# Substitutions in a minibinder directed at a Micromonospora DUF4760 protein

The target is a DUF4760 domain-containing protein from an unclassified Micromonospora, possibly a single domain of it.

Target sequence: MTVVFAVRQLRSAQTANQTLVAIELLTRDRSSDEFIRAEDFVLNELAARHPPPGISVSALPVEARHHVVRLSLYYNGLGQMLAFEAVDPRLLMGTVSYRSRQAWRILEPYILAERAQRGETYLSHFEHLVHTATHNPWATAVRKFDLKHFASYPADLGMNDSVTKAKSREHEIA

Starting binder sequence: NSRRRLVALLMVKLGLKAMESDDPEAAFRKAYKKYRKAYPDVSDDDWDEIKRYFRQQLHDFSFDR

In silico complex, binder last:
């Protein structure tokens, strides 16, 4: 009993340390003034000031490039955590799925242009994060994570249910 | 594997913290000293891996002069 308890306490401490670092990345690092300004610039100003296509990240003026790089490297780091299996993917998706997809949509033309210079793998973990988030749509994510909500999802329109029910009844004979 | 997960998180955390700075190598050194003290159970070999990962990030994501 005592040895089992001591081992369980050590595992709990190790898990807590991992959780604390992950929470810093997902909360504190997103709360800095520098991050907030970078996110606001990318989401609200970048495309208007420097219209795509044809402009790489390297070609942006220094101030704009600094914001793009800060946001891009942050989400690329989260994509690395996802690929390394360093954190529960439910935590990542529950925290950054929407914002990472917004950021990628705006940044994609600049990133693709930069890949001509740096190679196809430039910010590939950012792309991996967004691809993963995109293939877990909100309705599927709510069901997979058992999120509570005030309204039920819209009922199916009935067309697919008719086909599905007919196939299910074919297997009643046993 | 808790040890490998912590090392991966530290790679990402220190790398991001360093690359936010105008002088990534100085920023990494400062963060490295702080986190090495905070996580004494991480081995020297793992810290060497974290340093190699930072140097690769610096190489891959720095802009040429």
């Amino acid at each position: 009993m005592t040895v089992v308890f001591a081992v369980r306490q050590l595992r709990s401490a190790q898990t807590a340390n991992q959780t604390l670092v992950a929470i810093e990345l997902l909360t504190r690092d997103r709360s800095s003034d520098e991050f907030i300004r970078a996110e606001d610039f990318v989401l609200n100003e970048l495309a208007a000031r420097h219209p795509p296509p044809g402009i790489s990240v390297s070609a942006l003026p220094v101030e704009a490039r600094h914001h793009v790089v800060r946001l891009s490297l942050y989400y690329n780091g989260l994509g690395q955590m996802l690929a390394f299996e360093a954190v529960d993917p439910r935590l990542l998706m529950g925290t950054v799925s929407y914002r990472s997809r917004q950021a990628w949509r705006i940044l994609e033309p600049y990133i693709l242009a930069e890949r001509a210079q740096r190679g196809e793998t430039y910010l590939s973990h950012f792309e991996h994060l967004v691809h993963t988030a995109t293939h877990n749509p909100w309705a599927t994510a709510v069901r997979k994570f058992d999120l509570k909500h005030f309204a039920s999802y819209p009922a199916d329109l009935g067309m697919n249910d008719s086909v599905t029910k007919a196939k299910s009844r074919e297997h009643e004979i046993a | 594997n808790s040890r490998r997960r912590l090392v991966a998180l530290l790679m990402v955390k220190l790398g991001l913290k360093a690359m936010e700075s105008d002088d990534p190598e100085a920023a990494f050194r400062k963060a490295y000293k702080k986190y090495r003290k905070a996580y004494p159970d991480v081995s020297d070999d793992d810290w060497d891996e974290i340093k190699r990962y930072f140097r690769q990030q610096l190489h891959d994501f720095s802009f040429d002069r």

All structures and changes in binding described here are computational predictions, and none has been confirmed by measurement.

## The middle of the binder's first helix

The variant L9F scores far below the starting design. Binder Leu9, in helix 1, lies among target Gln18, Val21, Ala22, Met81 and Ala86, and with phenylalanine in its place no reliable complex is modelled. A site enclosed by so many side chains probably lacks room for a rigid aromatic ring.

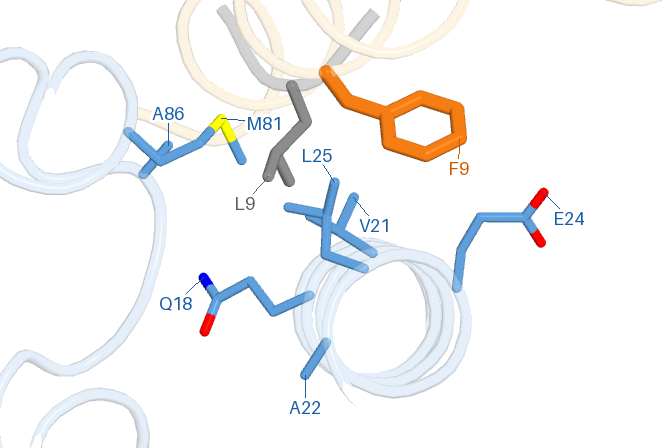
L9F beside target Gln18, Val21, Ala22, Met81 and Ala86, with the old side chain in gray, the new one in orange and target residues in blue. Dashes in these pictures mark polar contacts in a single prediction; some don't hold up in repeat predictions, and the text doesn't count them.

With L9A+K13A, predicted binding is greatly reduced, and the binder's position is again uncertain. One helical turn from Leu9, binder Lys13 rests against target Val21, Glu24 and Leu25 and forms salt bridges with Glu24 and Asp29. Alanine is unlikely to replace either Leu9's packing or Lys13's reach and charge, although the two losses cannot be weighed separately.

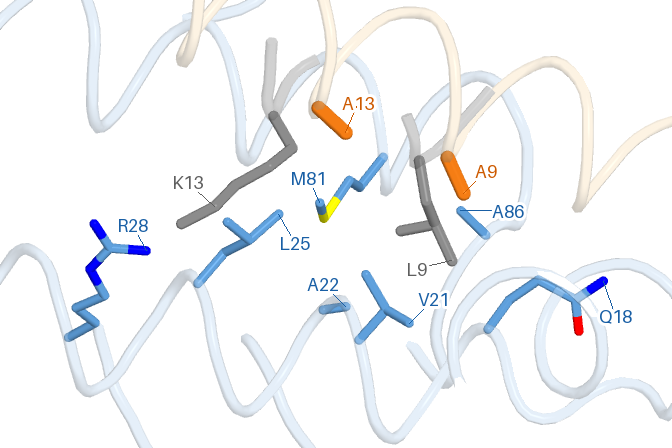
L9A+K13A with target Gln18, Val21, Ala22, Leu25, Arg28, Met81 and Ala86.

L16V is predicted to be deleterious. Further along helix 1, binder Leu16 touches target Leu73 and Tyr74. The shorter valine keeps Tyr74 but exchanges Leu73 for Leu25 and Asp29. Binder Glu20 also loses its salt bridge to target Arg70 and approaches the similarly charged Asp29, suggesting that leucine helps seat this end of the helix.

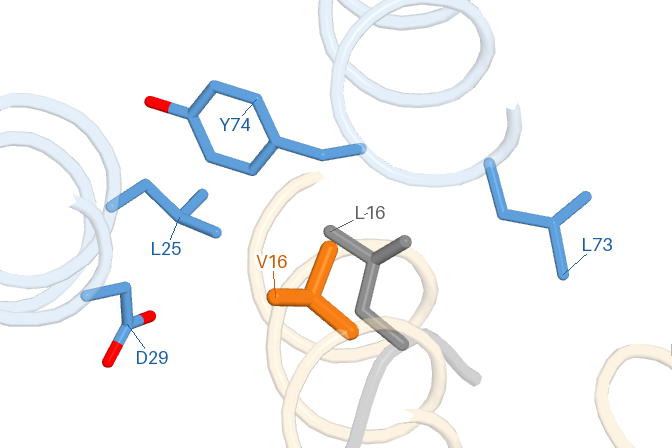
L16V with target Leu25, Asp29, Leu73 and Tyr74.

## Helix 1, helix 3 and the C-terminal tail

Predicted affinity decreases with K13R+F63D. Arginine reproduces the contacts of binder Lys13, including its salt bridges and its proximity to positively charged target Arg28. In the binder's tail, Phe63 packs against target Val57, Ser58, Arg65, Val69 and Arg118, whereas aspartate offers only a salt bridge to Arg65. Lost aromatic packing is a plausible cause, but neither substitution is tested alone.

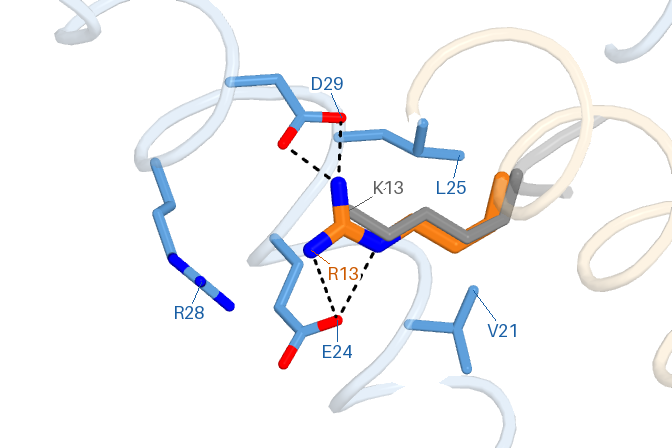
The K13R substitution with target Val21, Glu24, Leu25, Arg28 and Asp29.

Y53V+S62D also scores below the starting design, which remains the running best. Binder Tyr53, in helix 3, hydrogen-bonds to target Gln80 and leans on Phe84, while valine makes no lasting contact. Asp62 preserves the backbone hydrogen bond from binder Ser62 to target Arg118. Nearby contacts rearrange, with binder Phe61 leaving target Tyr122 and gaining Val69. The missing tyrosine may matter most, though the pairing leaves this open.

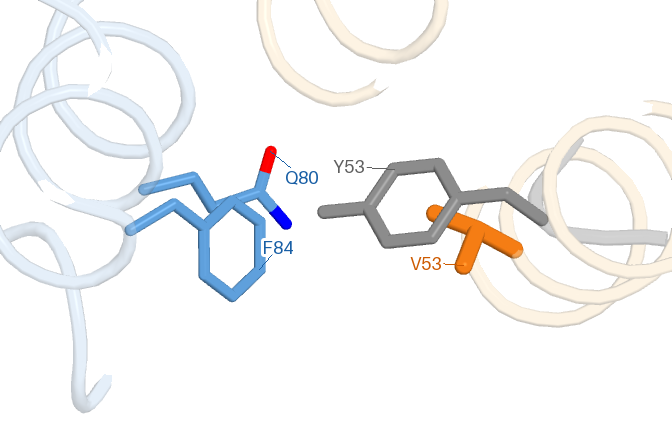
The Y53V substitution with target Gln80 and Phe84.

For K13I, predicted binding is reduced, and no dependable binding geometry emerges. Isoleucine is hydrophobic, as the stem of binder Lys13 is, but it is shorter, branched and uncharged. It presumably cannot both cover target Val21 and Leu25 and satisfy the carboxylates of Glu24 and Asp29.

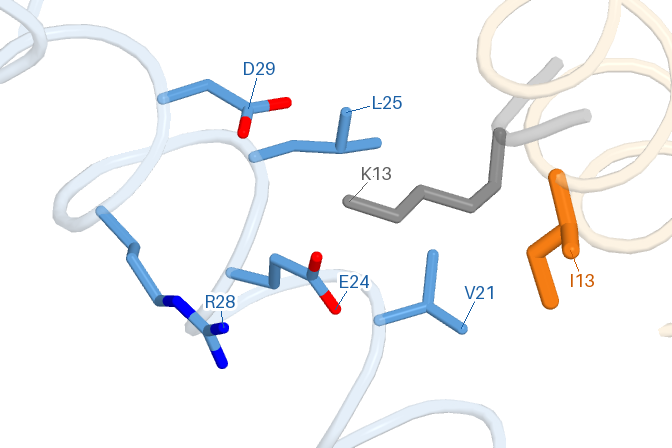
K13I with target Val21, Glu24, Leu25, Arg28 and Asp29.

R65D is predicted to be beneficial and becomes the running best. The binder's terminal Arg65 has no persistent partner, whereas aspartate forms a salt bridge with the target residue that happens to share its number, Arg65. Reversing the charge appears to give the tail an attachment beside binder Phe63. At the opposite terminus, binder Ser2 gains contact with target Gln14.

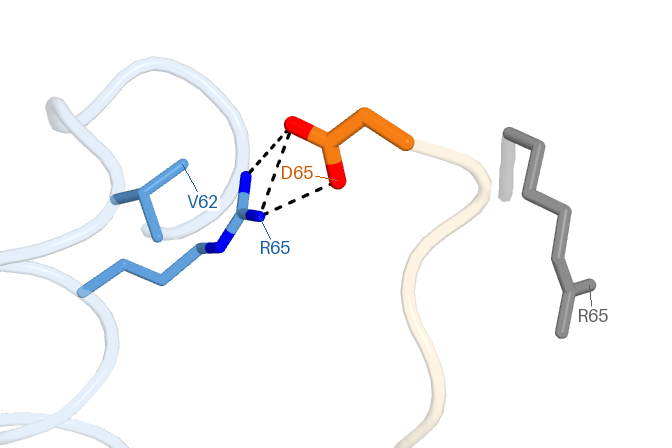
Binder R65D with target Val62 and Arg65.

## Helix 1 and its neighbouring helices

On the R65D background, predicted affinity decreases with L16Y. Tyrosine retains binder Leu16's contacts with target Leu73 and Tyr74, adds Leu25 and hydrogen-bonds to Asp29. However, binder Glu20 draws near Asp29, and binder Ser2 and Leu6 lose packing against target Gln14, Asn17 and Gln18. As with valine, a different shape at position 16 seems to shift the helix, and additional local contacts do not compensate.

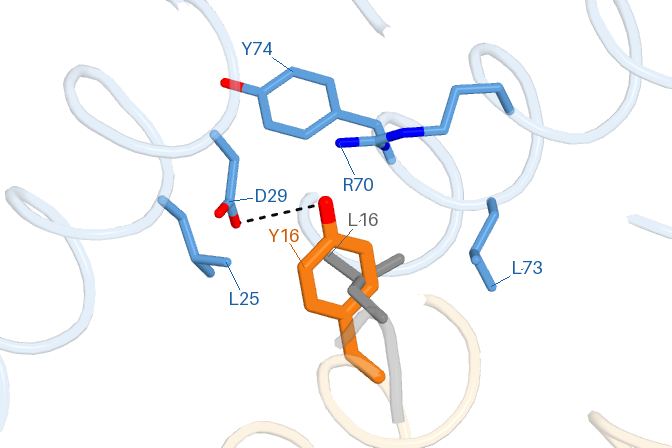
L16Y with target Leu25, Asp29, Arg70, Leu73 and Tyr74.

R3Q scores below the running best. Binder Arg3, near the start of helix 1, only grazes target Gln14, and glutamine is similarly peripheral, brushing Gln14 and Gln18. Binder Ser2, Arg5 and Leu6 lose some packing while helix 3 gains contacts. The weak contacts at position 3 do not themselves explain the result.

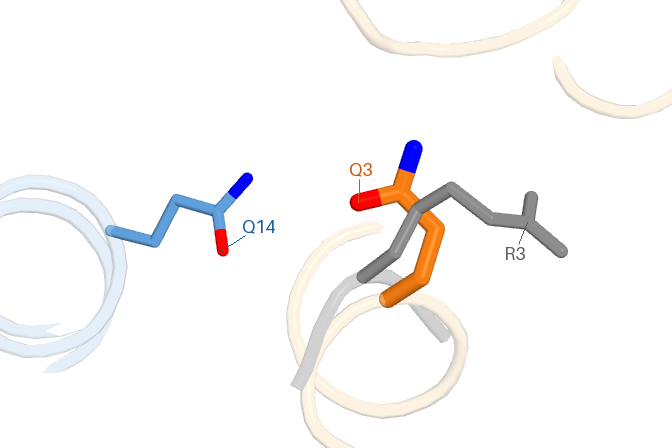
R3Q beside target Gln14.

Predicted binding is improved by A38R+F61H, and this variant becomes the running best. Binder Ala38, in helix 2, makes no sustained contact, but arginine reaches target Glu24 and forms a salt bridge. In helix 3, histidine keeps the contacts of binder Phe61 with target Leu73 and Tyr122 while giving up Leu123. The added charge pair could account for the gain, but so might the smaller, more polar ring.

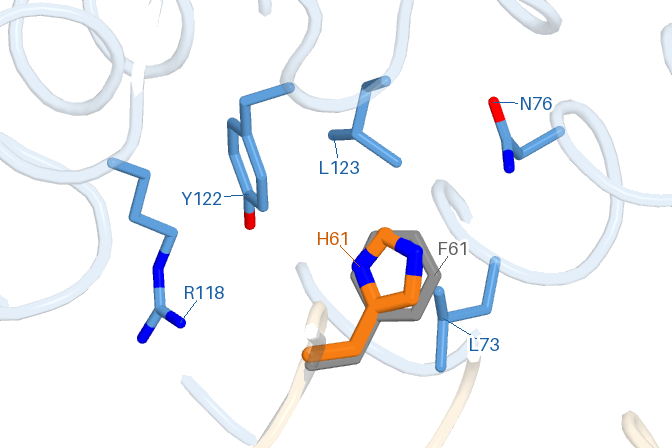
The F61H substitution with target Leu73, Asn76, Arg118, Tyr122 and Leu123.

## The acidic patch at target Glu24 and Asp29

K13F, made on the design carrying A38R, F61H and R65D, is predicted to be deleterious. Phenylalanine covers target Val21, Glu24 and Leu25 as binder Lys13 does, but cannot form its salt bridges. Binder Tyr35 loses a hydrogen bond to Glu24, and binder Leu9 and Val12 lose some packing. Nonpolar bulk alone appears insufficient beside these acidic residues.

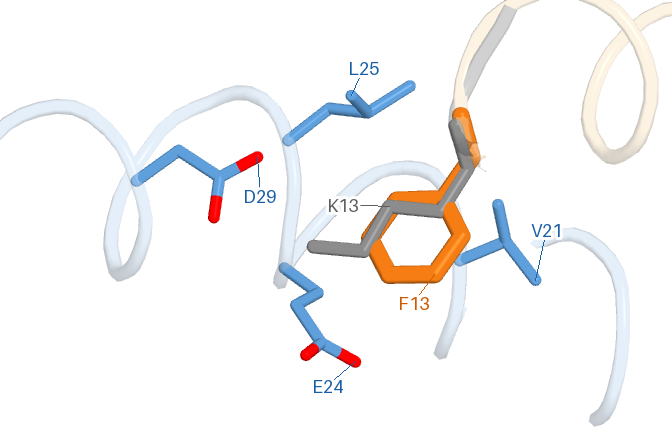
K13F with target Val21, Glu24, Leu25 and Asp29.

Predicted binding is likewise reduced with K13S. The small serine touches only target Leu25, forfeiting both the salt bridges and the packing against Val21. Binder Lys17 pairs with target Glu24 instead, but lies near the positive target Arg28, and binder Arg38 loses its own bridge to Glu24. A charge supplied from the next helical turn thus seems a poor replacement for Lys13.

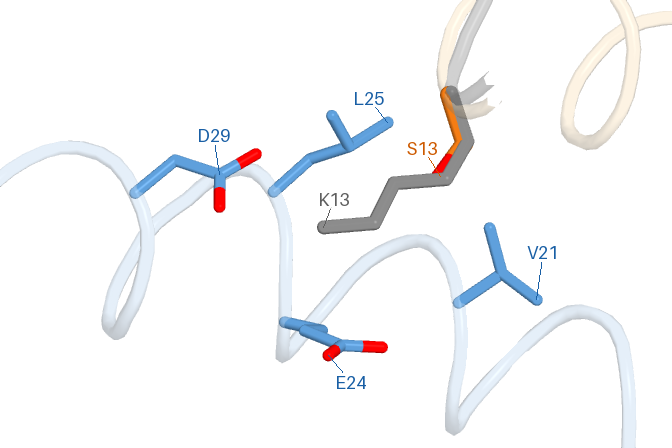
K13S with target Val21, Glu24, Leu25 and Asp29.

## The N-terminal turns against target Asn17 and Gln18

S2L+R5W scores far below the running best. Leucine loses the contact of binder Ser2 with target Gln14. Tryptophan retains binder Arg5's packing against target Gln18 and Ala86 and its hydrogen bond to the Glu85 backbone, and adds Asn17. Further along, binder Leu6, Leu9 and Lys13 each lose packing. The extra bulk may displace helix 1, though neither substitution can be singled out.

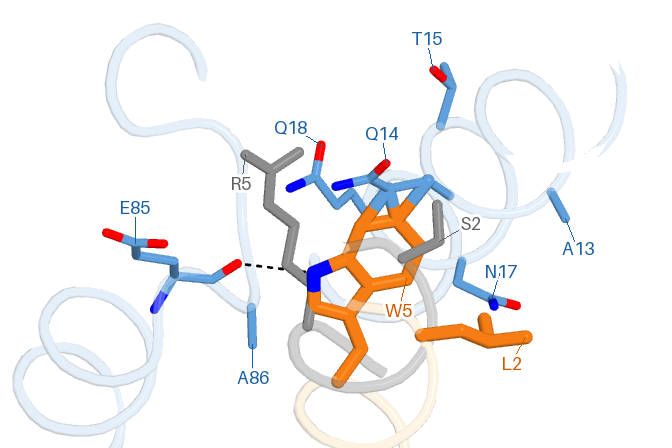
S2L+R5W with target Gln14, Asn17, Gln18, Glu85 and Ala86.

Predicted affinity decreases sharply with L6F+L10M. Binder Leu6 lies against target Asn17 and Gln18, while phenylalanine keeps only Asn17. At binder position 10, leucine and methionine alike make only glancing contact with target Val21. The ring may fit poorly, but such modest contact changes do not explain the size of the decrease.

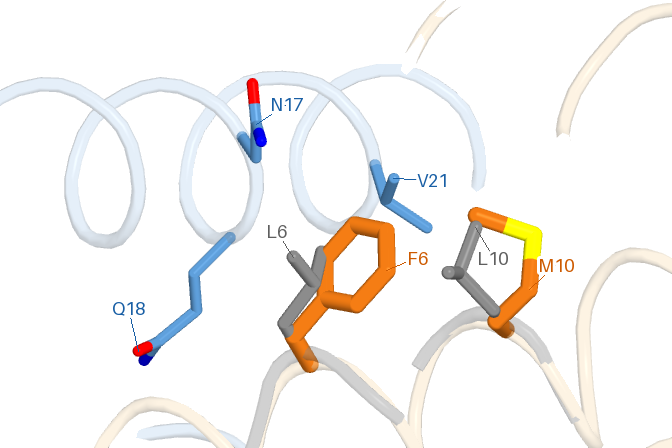
L6F+L10M with target Asn17, Gln18 and Val21.

L6T+Y39L is predicted to be deleterious. Threonine trades the packing of binder Leu6 for a hydrogen bond to target Gln18. In the loop after helix 2, leucine maintains the contact of binder Tyr39 with target Asn17, while elsewhere binder Tyr53 loses packing against target Gln80. Both variants at position 6 are consistent with a preference for leucine, but each includes a second substitution.

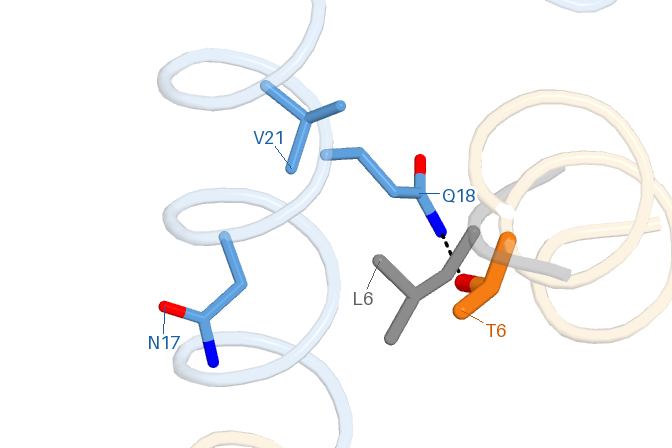
The L6T substitution with target Asn17, Gln18 and Val21.

## The ends of helices 1 and 3

With R5K+E20L, predicted affinity increases, making this the running best. Lysine keeps binder Arg5's packing against target Gln18 and Ala86 but loses the hydrogen bond to the Glu85 backbone. Leucine gives up binder Glu20's salt bridge with target Arg70, retains the backbone hydrogen bond and packing there, and also reaches Leu73. Binder Met19 loses contact with Leu73, and binder Tyr53 with target Phe84. Nonpolar packing and removal of an acid near target Asp29 may outweigh these losses, although the individual contributions are unresolved.

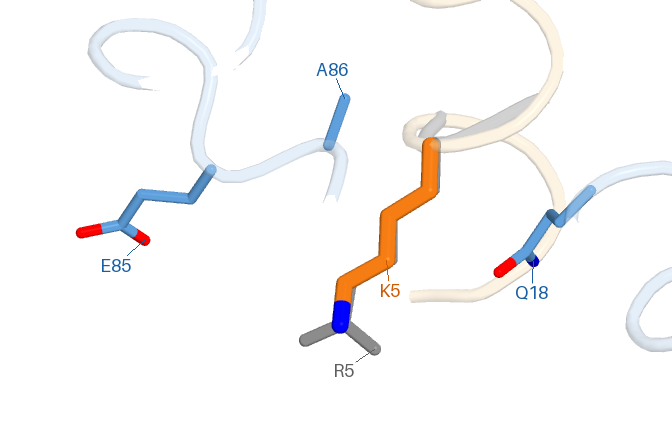
The R5K substitution with target Gln18, Glu85 and Ala86.

D60L scores far below this running best and yields no trustworthy model of the complex. Binder Asp60, late in helix 3, hydrogen-bonds to target Arg118 through the backbone, an interaction leucine could in principle preserve. The contacts therefore do not explain the outcome. Aspartate may support the local conformation, or leucine may be unfavorably exposed.

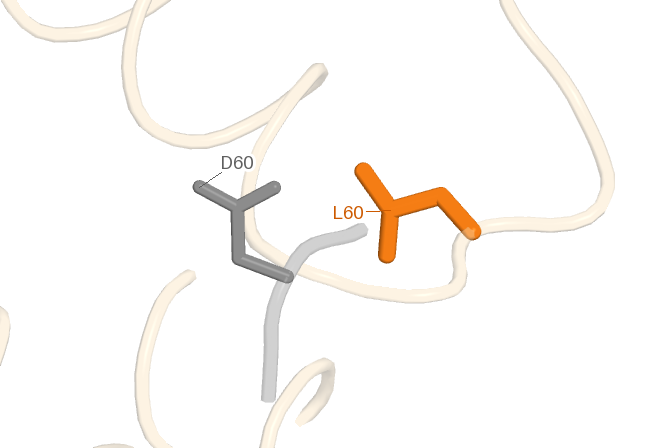
D60L laid onto the earlier design's pose, with no target residue close enough to be drawn.

## The resulting interface and the target's preferences

The best design overall carries R5K+E20L+A38R+F61H+R65D. It scores far above the starting design, and its interface is predicted with confidence, although the salt bridge from binder Arg38 is not among its steady contacts.

Final binder sequence: NSRRKLVALLMVKLGLKAMLSDDPEAAFRKAYKKYRKRYPDVSDDDWDEIKRYFRQQLHDHSFDD

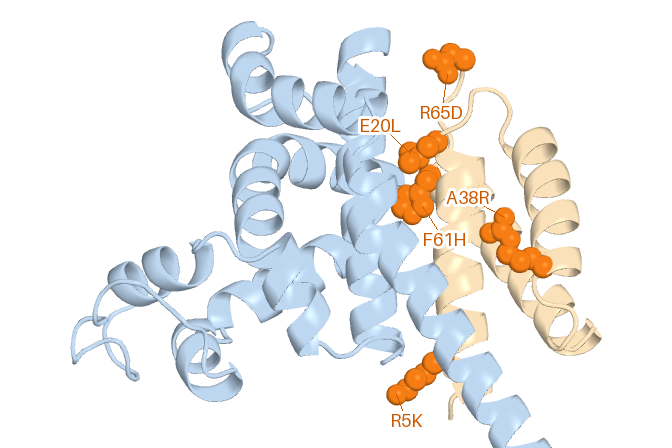
The whole final complex, with the target in pale blue, the binder in pale orange and side chains that differ from the start as orange spheres.

The predictions favor a first helix with closely fitted aliphatic side chains. Binder Leu9 sits among target Val21, Ala22 and Met81, and binder Leu16 against target Leu73 and Tyr74. Aromatic replacements are disfavored at both, as is valine at position 16. Binder Ala8 and Val12 extend this surface but are untested. Binder position 13 calls for a long, positive side chain that crosses target Val21 and Leu25 to reach Glu24 and Asp29. Lysine serves, arginine makes the same contacts with an unresolved effect, and isoleucine, phenylalanine and serine all reduce predicted binding.

At the binder's C-terminal end, the predictions favor an acid at position 65, facing target Arg65, and retention of Asp60. Paired substitutions give weaker support to keeping binder Leu6 against target Asn17 and Gln18, Tyr53 beside target Gln80, and Phe63 against target Val57 and Val69. Binder Lys5 with Leu20, and Arg38 with His61, are favored as pairs. The changes to avoid are added bulk in the first turns of helix 1, glutamine at position 3, loss of the charge at position 13, and new local contacts that come at the expense of packing along the rest of the helix.